Biochemist: The target is a NUDIX hydrolase from Actinomycetota.

Target sequence: MTIGDPSWFETHASRVVHAGYSTVRIDTVGLPGGGRMEREVVEHDDAVAIVPVTDDGDVLLLRQYRQPLGGYILEVPAGTLDVDGEEPEACGRRELREEIQHEASSWTWLTTFHNSAGWSTERTHVYLATGLRVSQMPEGFEPEAEEADMEVVALPFAAAREMVGDGTLTDAKSVIGILLAEPHVI

Starting minibinder: MTEEEKRKARYKKKYEKALANMIRSSEEEMEAIRNGPGGGSADAKRRVKRVEEMLERFKRVMNRPIEALS

Predicted complex (target, then binder):
């Protein structure tokens, strides 16, 4: 079969090479002026991240195990948008209850960003959550895997903000969320 | 004590607790890496160094006076 001269960067074929939590595929893509390339694409559900700020001005972080690091990293609470039909803010509310047993009376969308557009479809929707109160863990919820070994770390927002600037906090959604939350909480 | 002195003491106690917990957890993590499979490997040493550097930065910020964190 002859590959025609399609519009720029037309996908000619896709082959799934792994299907698990994420789907990994190899796309064959046409190039301007002819020819083609192959690109590995990781399909992943979007994520929702929450910057939870208490009335006392503390941000609540989690000490989260991450297998790619083989260790722990400080992160804002977050979860996968993997419930059919669930909107990002509703996902954020559910994840906040599940991970740190809080509810929030005020939710502000801060941004949506592509995590790694060079190789993954994942986006992260980031919210500021304020007016926090403690809530009970949802009935029937059981922490699994990495969630079963999380610690909540409460820091003054100003300290967390400084930790973004000096490289103590290195998780992308946490860096972005703290930077964008600052005008709303300072 | 004045109300401001009470407020500073409460914040100091909270920050000291958060710092102590981070130190304990980080030290436990580093020990687990060193004692685990491949604990002498270049990969394990890089992972330990990452934790050490994060902890040093965390300590630097959390040991500042509260007024300086504005």
């Amino acid at each position: 079969m002859t590959i025609g001269d399609p519009s720029w960067f037309e996908t000619h074929a896709s082959r799934v090479v792994h299907a698990g939590y994420s789907t990994v595929r190899i796309d064959t893509v046409g190039l301007p002026g002819g020819g083609r390339m192959e690109r590995e694409v990781v399909e992943h559900d979007d994520a929702v991240a929450i910057v939870p700020v208490t009335d006392d001005g503390d941000v609540l972080l989690l000490r989260q195990y991450r297998q790619p690091l083989g260790g722990y990293i400080l992160e804002v609470p977050a979860g996968t948008l993997d419930v059919d039909g669930e909107e990002p803010e509703a996902c954020g509310r559910r994840e906040l209850r599940e991970e740190i047993q809080h509810e929030a009376s005020s939710w502000t969308w801060l941004t949506t960003f592509h995590n790694s557009a060079g190789w993954s479809t994942e986006r992260t929707h980031v919210y500021l959550a304020t007016g926090l109160r403690v809530s009970q863990m949802p009935e029937g919820f059981e922490p699994e895997a990495e969630e079963a070994d999380m610690e909540v770390v409460a820091l003054p927002f100003a300290a967390a903000r400084e930790m973004v600037g000096d490289g103590t906090l290195t998780d992308a959604k946490s860096v972005i969320g703290i930077l964008l939350a600052e005008p709303h909480v300072i | 004590m004045t109300e401001e002195e009470k407020r500073k003491a409460r914040y100091k106690k909270k920050y000291e607790k958060a710092l102590a917990n981070m130190i304990r957890s980080s030290e436990e993590e580093m020990e687990a890496i060193r004692n685990g499979p491949g604990g002498g490997s270049a990969d394990a040493k890089r992972r330990v160094k990452r934790v050490e550097e994060m902890l040093e930065r965390f300590k630097r910020v959390m040991n500042r006076p509260i007024e300086a964190l504005s």

Structural biologist: Every structure and outcome here is a computational prediction, and none comes from an assay.

Biochemist: The first round changes binder Tyr15 to Gln and Arg47 to His. Tyr15 rests against target Pro156, while Arg47 lies against target Gly70 and hydrogen-bonds to its backbone. Is my colleague right to expect poorer binding than with the starting design?

Structural biologist: Yes, predicted binding is far poorer. Gln15 finds no lasting partner, His47 only grazes the target, and binder Arg50 loses its hydrogen bond to target Tyr72. Histidine may be too short to replace arginine, but the mutations are not separated here.

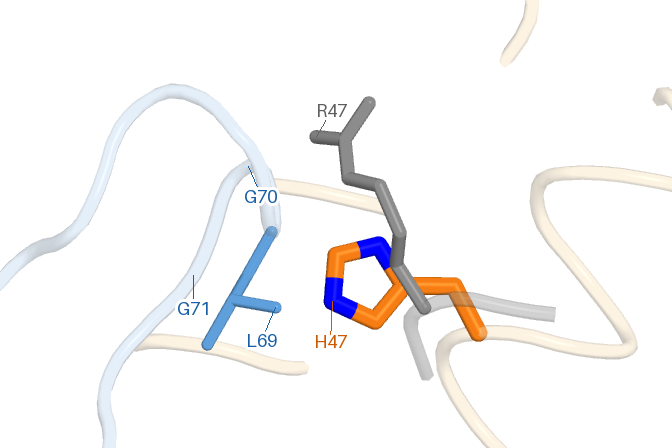
Arg47 to His beside target Leu69, Gly70 and Gly71, with the old side chain gray, the new one orange and target residues blue. These views use one predicted model apiece and draw its polar contacts as dashes; the discussion ignores those that don't recur across predictions.

Biochemist: Back on the starting design, take Ala18 to Met, Ile33 to Val and Arg47 to Tyr. Ala18 skims target Ala154, Ile33 skims target Gly70, and Arg47 bonds to that glycine. Is the prediction better, worse or the same?

Structural biologist: Much worse, with no reliable placement of the binder. Losing the arginine's hydrogen bond could contribute, though any of these mutations might be responsible.

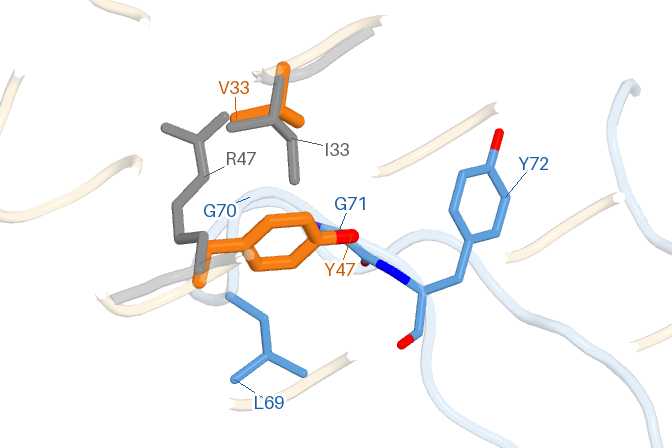
Arg47 to Tyr and Ile33 to Val, overlaid on the earlier pose, with target Leu69, Gly70, Gly71 and Tyr72.

Biochemist: Next come Lys14 to Arg, Tyr15 to Glu and Met54 to Ile. The original residues form a salt bridge with target Asp58, meet target Pro156 and touch target Thr168, respectively. True or false: predicted affinity rises.

Structural biologist: False; it falls sharply, and the binding position is uncertain. Glu15 may bring unwelcome negative charge near Asp58, but I cannot single it out.

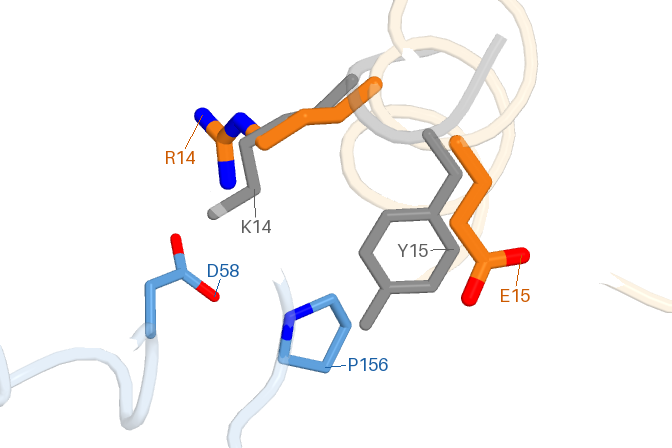
Lys14 to Arg and Tyr15 to Glu, overlaid on the earlier pose, with target Asp58 and Pro156.

Biochemist: Consider Arg47 to Val, Arg50 to Phe and Phe58 to Leu. The arginines bond to the target backbone at Gly70 and Tyr72, and Phe58 nestles among target Leu74, Leu155, Met163 and Thr168. Is this a predicted downgrade?

Structural biologist: Yes, a large one, with no dependable model of the complex. Valine and phenylalanine side chains cannot donate hydrogen bonds, and leucine offers less hydrophobic surface than the ring, so several losses may add up.

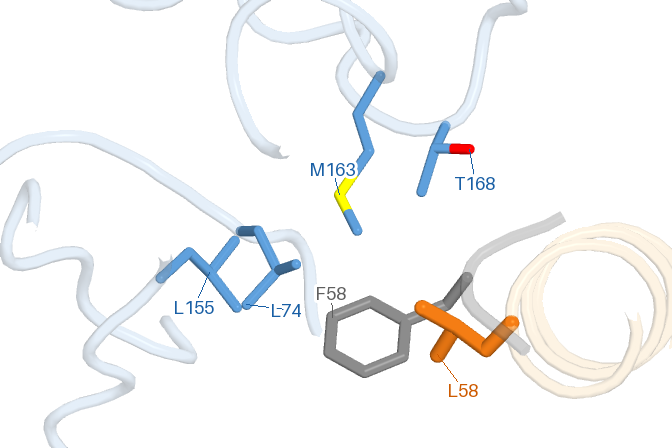
Phe58 to Leu, overlaid on the earlier pose, with target Leu74, Leu155, Met163 and Thr168.

Biochemist: Now Ala18 to Val and Met54 to Phe. Ala18 just reaches target Ala154, and Met54 leans on target Thr168. Is this variant predicted to bind more strongly?

Structural biologist: Yes, more strongly, and it becomes the running best. Phe54 keeps Thr168 and adds target Leu74, while Val18 brushes target Val153, Ala154 and Leu155. Fuller coverage of this hydrophobic surface probably helps, though the credit belongs to the pair.

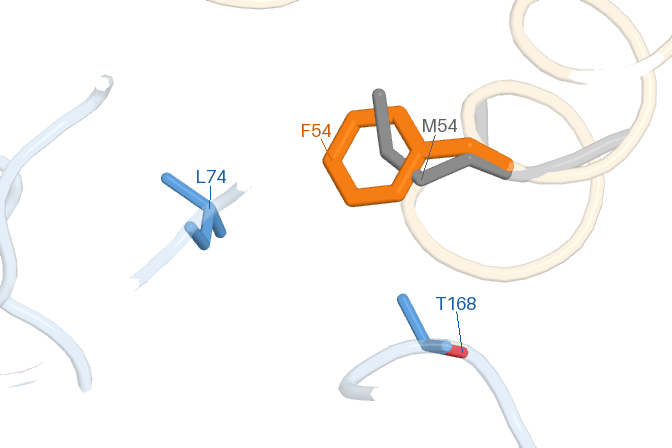
Met54 to Phe, with target Leu74 and Thr168.

Biochemist: On that design, what verdict do the predictions give Arg50 to Lys with Arg57 to Asn? Arg50 bonds to the backbone of target Tyr72; Arg57 bonds to that of target Asp166 and touches target Thr168.

Structural biologist: Neutral; predicted binding is about flat, so neither is kept. Both hydrogen bonds go, although Asn57 still meets Thr168. Binder Met62 and Pro65 gain contact with target Pro156, which may compensate, or those bonds may contribute little.

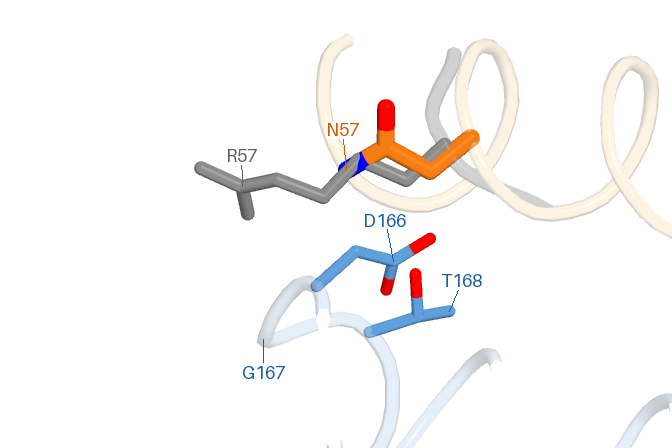
Arg57 to Asn, with target Asp166, Gly167 and Thr168.

Biochemist: Phe58 to His alone replaces the ring sitting among target Leu74, Leu155, Met163 and Thr168. My colleague expects weaker binding than the running best. Do you agree?

Structural biologist: Yes, it is predicted to be far weaker, and no convincing binding arrangement emerges. Histidine is aromatic but smaller and more polar, which likely suits this greasy patch poorly.

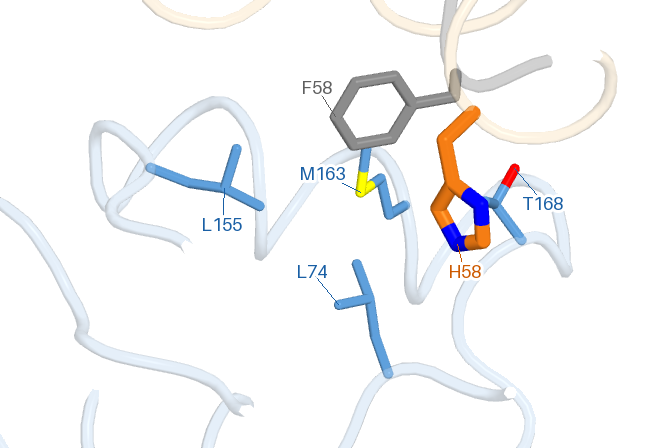
Phe58 to His, with target Leu74, Leu155, Met163 and Thr168.

Biochemist: Binder Leu69, near the chain's end, touches target Ala159. Is Leu69 to Asn predicted to be better, worse or the same?

Structural biologist: About the same, and it is not adopted. Asn69 makes no persistent contact, suggesting that this peripheral packing is dispensable.

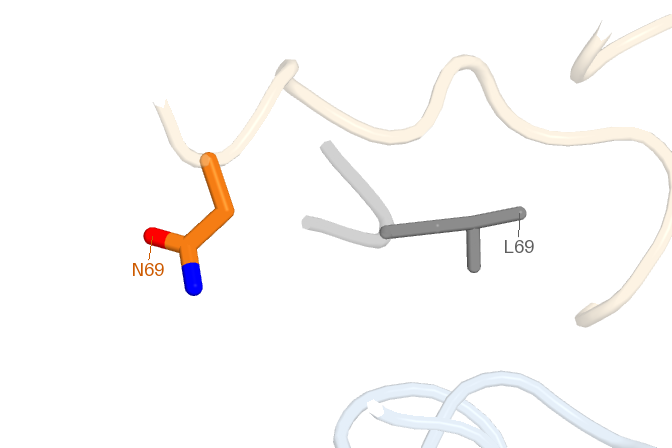
Binder Leu69 to Asn, with the old binder overlaid on the new pose and no target residue close enough to draw.

Biochemist: Now Tyr15 to Gln by itself. In the running best, Tyr15 hydrogen-bonds to target Asp58 and lies against both it and Pro156. True or false: this boosts predicted affinity.

Structural biologist: False; it stays roughly level, so tyrosine remains. Gln15 retains Pro156, and binder Tyr11 picks up a hydrogen bond to Asp58, perhaps covering the loss. That casts suspicion on Arg47 to His in the first round, although the background differs.

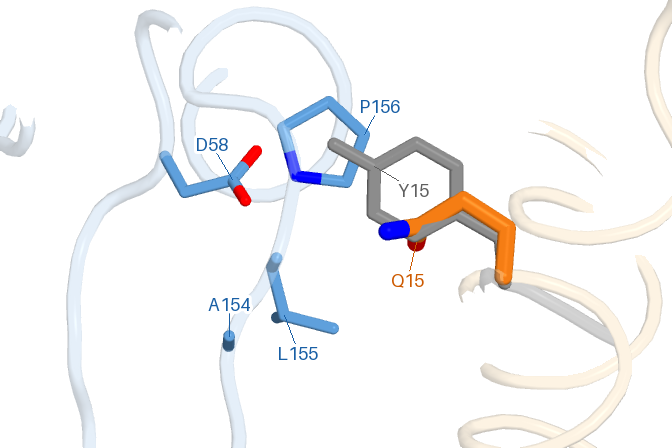
Tyr15 to Gln, with target Asp58, Ala154, Leu155 and Pro156.

Biochemist: Binder Arg64 forms a salt bridge with target Glu162. Should Arg64 to Lys be considered a predicted downgrade?

Structural biologist: No, an upgrade, and the new running best. Lys64 keeps the bridge and also lies against Glu162. Binder Arg57 gains a hydrogen bond to the backbone of target Gly167, and binder Met62 and Pro65 meet target Pro156. Lysine may let the second helix settle more closely.

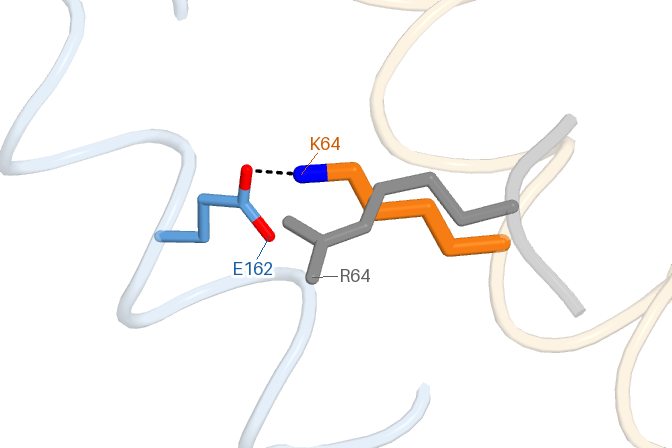
Arg64 to Lys, with target Glu162.

Biochemist: Binder Lys8, in the first helix, has no regular contact with the target. Does Lys8 to Arg give a stronger predicted binder?

Structural biologist: No, a weaker one, so lysine stays. Arg8 makes no lasting contact either. Binder Tyr11 loses target Asp56 and binder Met62 loses target Pro156, but the contacts do not explain why this mutation would cause that.

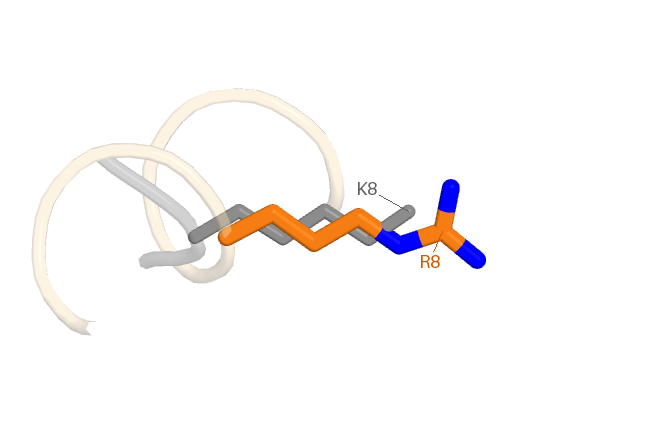
Lys8 to Arg, with no target residue close enough to draw.

Biochemist: What is the computed verdict on Tyr15 to Glu alone, replacing the tyrosine that engages target Asp58 and Pro156?

Structural biologist: Unfavourable; predicted binding goes down. Glu15 only grazes Pro156, and binder Tyr11 loses target Asp56. Since uncharged glutamine is tolerated, repulsion from the nearby target aspartates is a plausible cause.

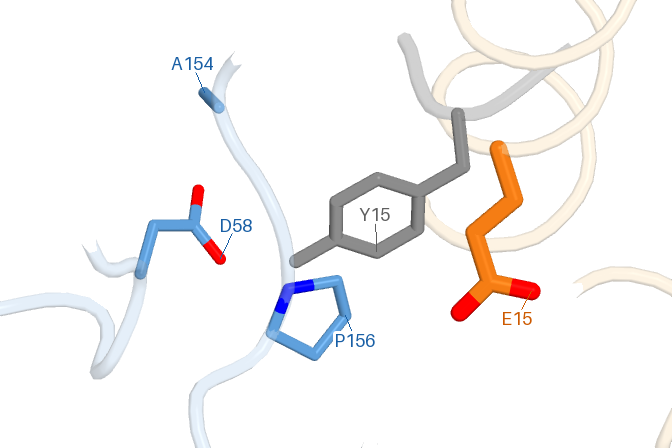
Tyr15 to Glu, with target Asp58, Ala154 and Pro156.

Biochemist: Take Tyr15 to Arg, Asn21 to Ser and Ser26 to Asp. Tyr15 holds target Asp58 and Pro156, while Asn21 and Ser26 lightly touch target Glu151 and Arg63, respectively. Is my colleague right to expect poorer binding?

Structural biologist: Yes, the prediction is poorer, despite a new salt bridge from Asp26 to Arg63. Ser21 still skims Glu151. Arg15 hardly reaches Pro156 and forms no bridge with Asp58, so simply reversing the charge may not suffice, though the other mutations cloud that reading.

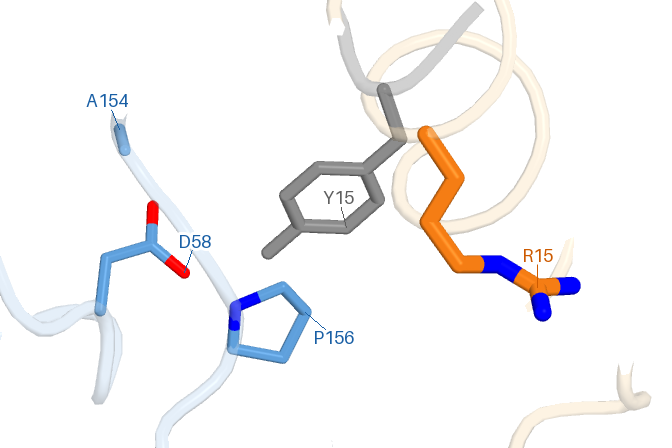
Tyr15 to Arg, with target Asp58, Ala154 and Pro156.

Biochemist: Next are Tyr15 to Asp, again beside target Asp58 and Pro156, and Met22 to Tyr. Met22 sits against target Leu74 and Val153. Is predicted binding better, worse or the same?

Structural biologist: Worse. Asp15 keeps Pro156 but loses Asp58, and Tyr22 keeps Val153 but trades Leu74 for target Arg63. Binder Arg57 also loses its hydrogen bonds to the target backbone. Charge repulsion and a poorly fitting ring could both contribute.

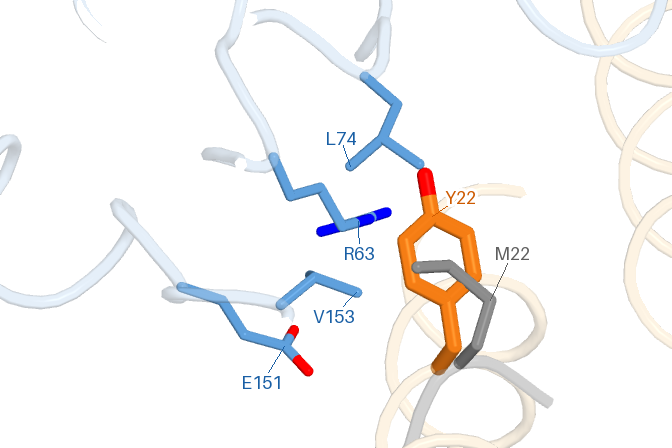
Met22 to Tyr, with target Arg63, Leu74, Glu151 and Val153.

Biochemist: Now Met22 to Ile, Arg47 to Gln and Phe58 to Leu. Met22 meets target Leu74 and Val153, Arg47 bonds to target Gly70, and Phe58 covers target Leu74, Leu155, Met163 and Thr168. True or false: predicted affinity improves.

Structural biologist: False; it drops steeply. Ile22 retains only Val153, Leu58 only Met163, and Gln47 touches Gly70 without the hydrogen bond. Both hydrophobic replacements let go of Leu74, suggesting that reach and shape matter as well as greasiness.

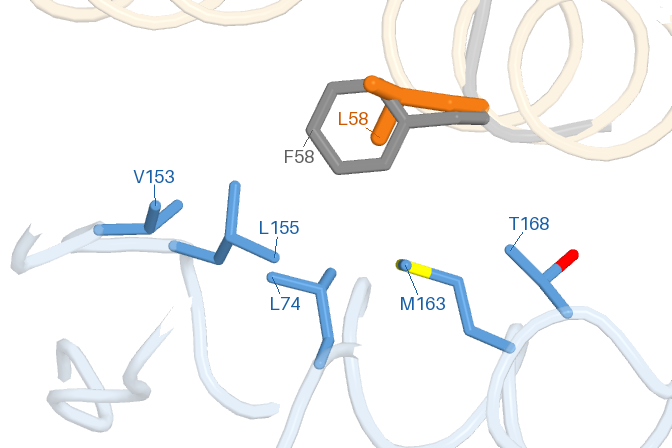
Phe58 to Leu, with target Leu74, Val153, Leu155, Met163 and Thr168.

Biochemist: Consider Ser25 to Ala, Glu56 to Lys and Pro65 to Val. Ser25 rests against target Arg63 with a backbone hydrogen bond, Glu56 has no consistent target partner, and Pro65 touches target Pro156. Is this a predicted downgrade?

Structural biologist: No, an upgrade, and it becomes the running best. Ala25 and Val65 preserve those contacts, and Lys56 stays unengaged, so the contacts do not explain the gain. Alanine favors helices, and lysine may suit the acidic target surface, but neither is tested alone.

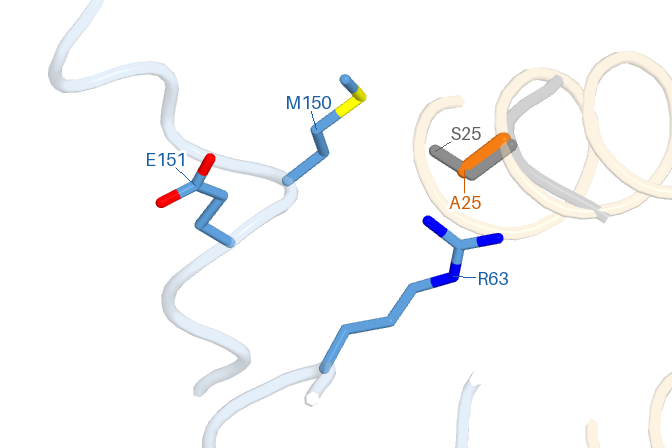
Ser25 to Ala, with target Arg63, Met150 and Glu151.

Biochemist: Binder Lys14 makes a salt bridge with target Asp58. Is the Lys14 to His variant predicted to be stronger than the running best?

Structural biologist: No, about equivalent, so Lys14 stays. His14 merely brushes Asp58 and target Ala154, which suggests the bridge is not essential.

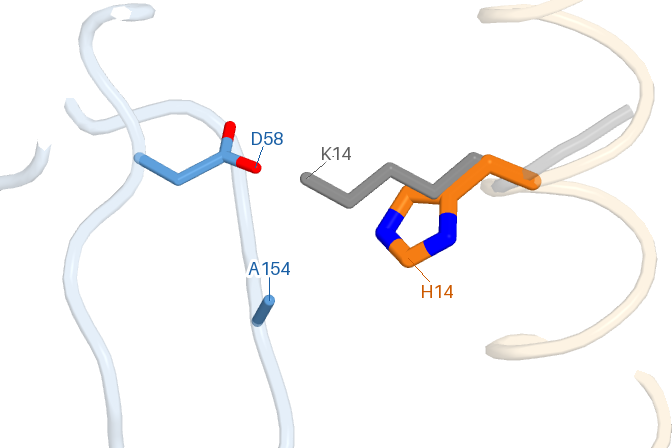
Lys14 to His, with target Asp58 and Ala154.

Biochemist: What verdict do the predictions give Arg47 to Gln, Arg50 to Tyr and Phe58 to His? The arginines bond to target Gly70 and Tyr72, and Phe58 occupies the patch around target Leu74, Leu155, Met163 and Thr168.

Structural biologist: Very unfavourable; predicted binding falls a long way. Gln47 scarcely reaches Gly70, Tyr50 bonds to target Thr170 instead, and His58 keeps only Met163. Phe58 to His is very costly alone, so it could account for much of this.

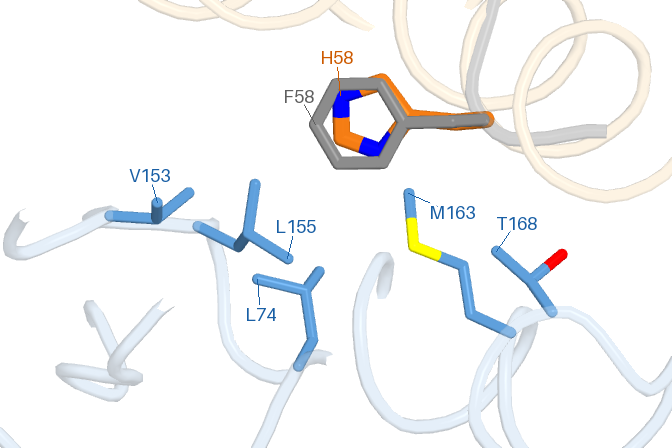
Phe58 to His, with target Leu74, Val153, Leu155, Met163 and Thr168.

Biochemist: Which design is best overall?

Structural biologist: The one carrying Ala18 to Val, Ser25 to Ala, Met54 to Phe, Glu56 to Lys, Arg64 to Lys and Pro65 to Val. It is predicted to bind far better than the starting design, with a confidently modelled interface.

Final sequence: MTEEEKRKARYKKKYEKVLANMIRASEEEMEAIRNGPGGGSADAKRRVKRVEEFLKRFKRVMNKVIEALS

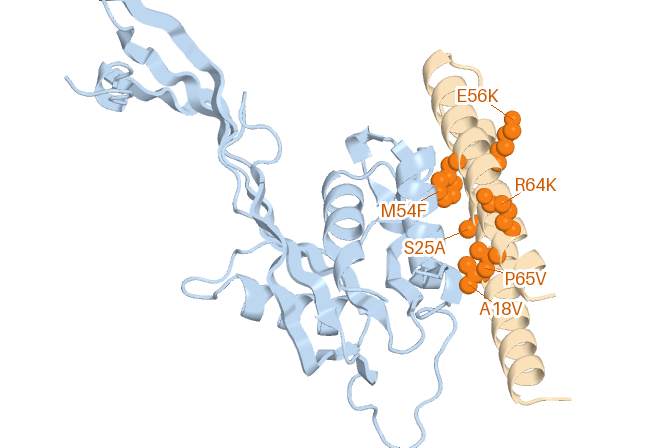
The final complex, with the target pale blue, the binder pale orange and side chains that differ from the start as orange spheres.

Biochemist: So what does this target want from a binder?

Structural biologist: The predictions favor broad hydrophobic coverage of target Leu74, Val153, Leu155, Met163 and Thr168. Binder Phe58 has the clearest support, with Met22, Phe54, Val61 and Met62 completing the surface. Around it, they favor binder Lys64 against target Glu162 and an uncharged Tyr15 or Gln15 beside target Pro156. Binder Arg47 at the backbone of target Gly70 looks worth keeping: every variant replacing it fares far worse, though each carries other mutations. Binder Ala25 and Glu29 hold target Arg63, but the contribution of Glu29 is untested.

The binder appears more forgiving at Lys14, Arg50, Arg57 and Leu69. The predictions argue against a polar ring at binder position 58, acidic residues at 15 and arginine at 8, and, less certainly, against replacements at 22 or 58 that give up target Leu74.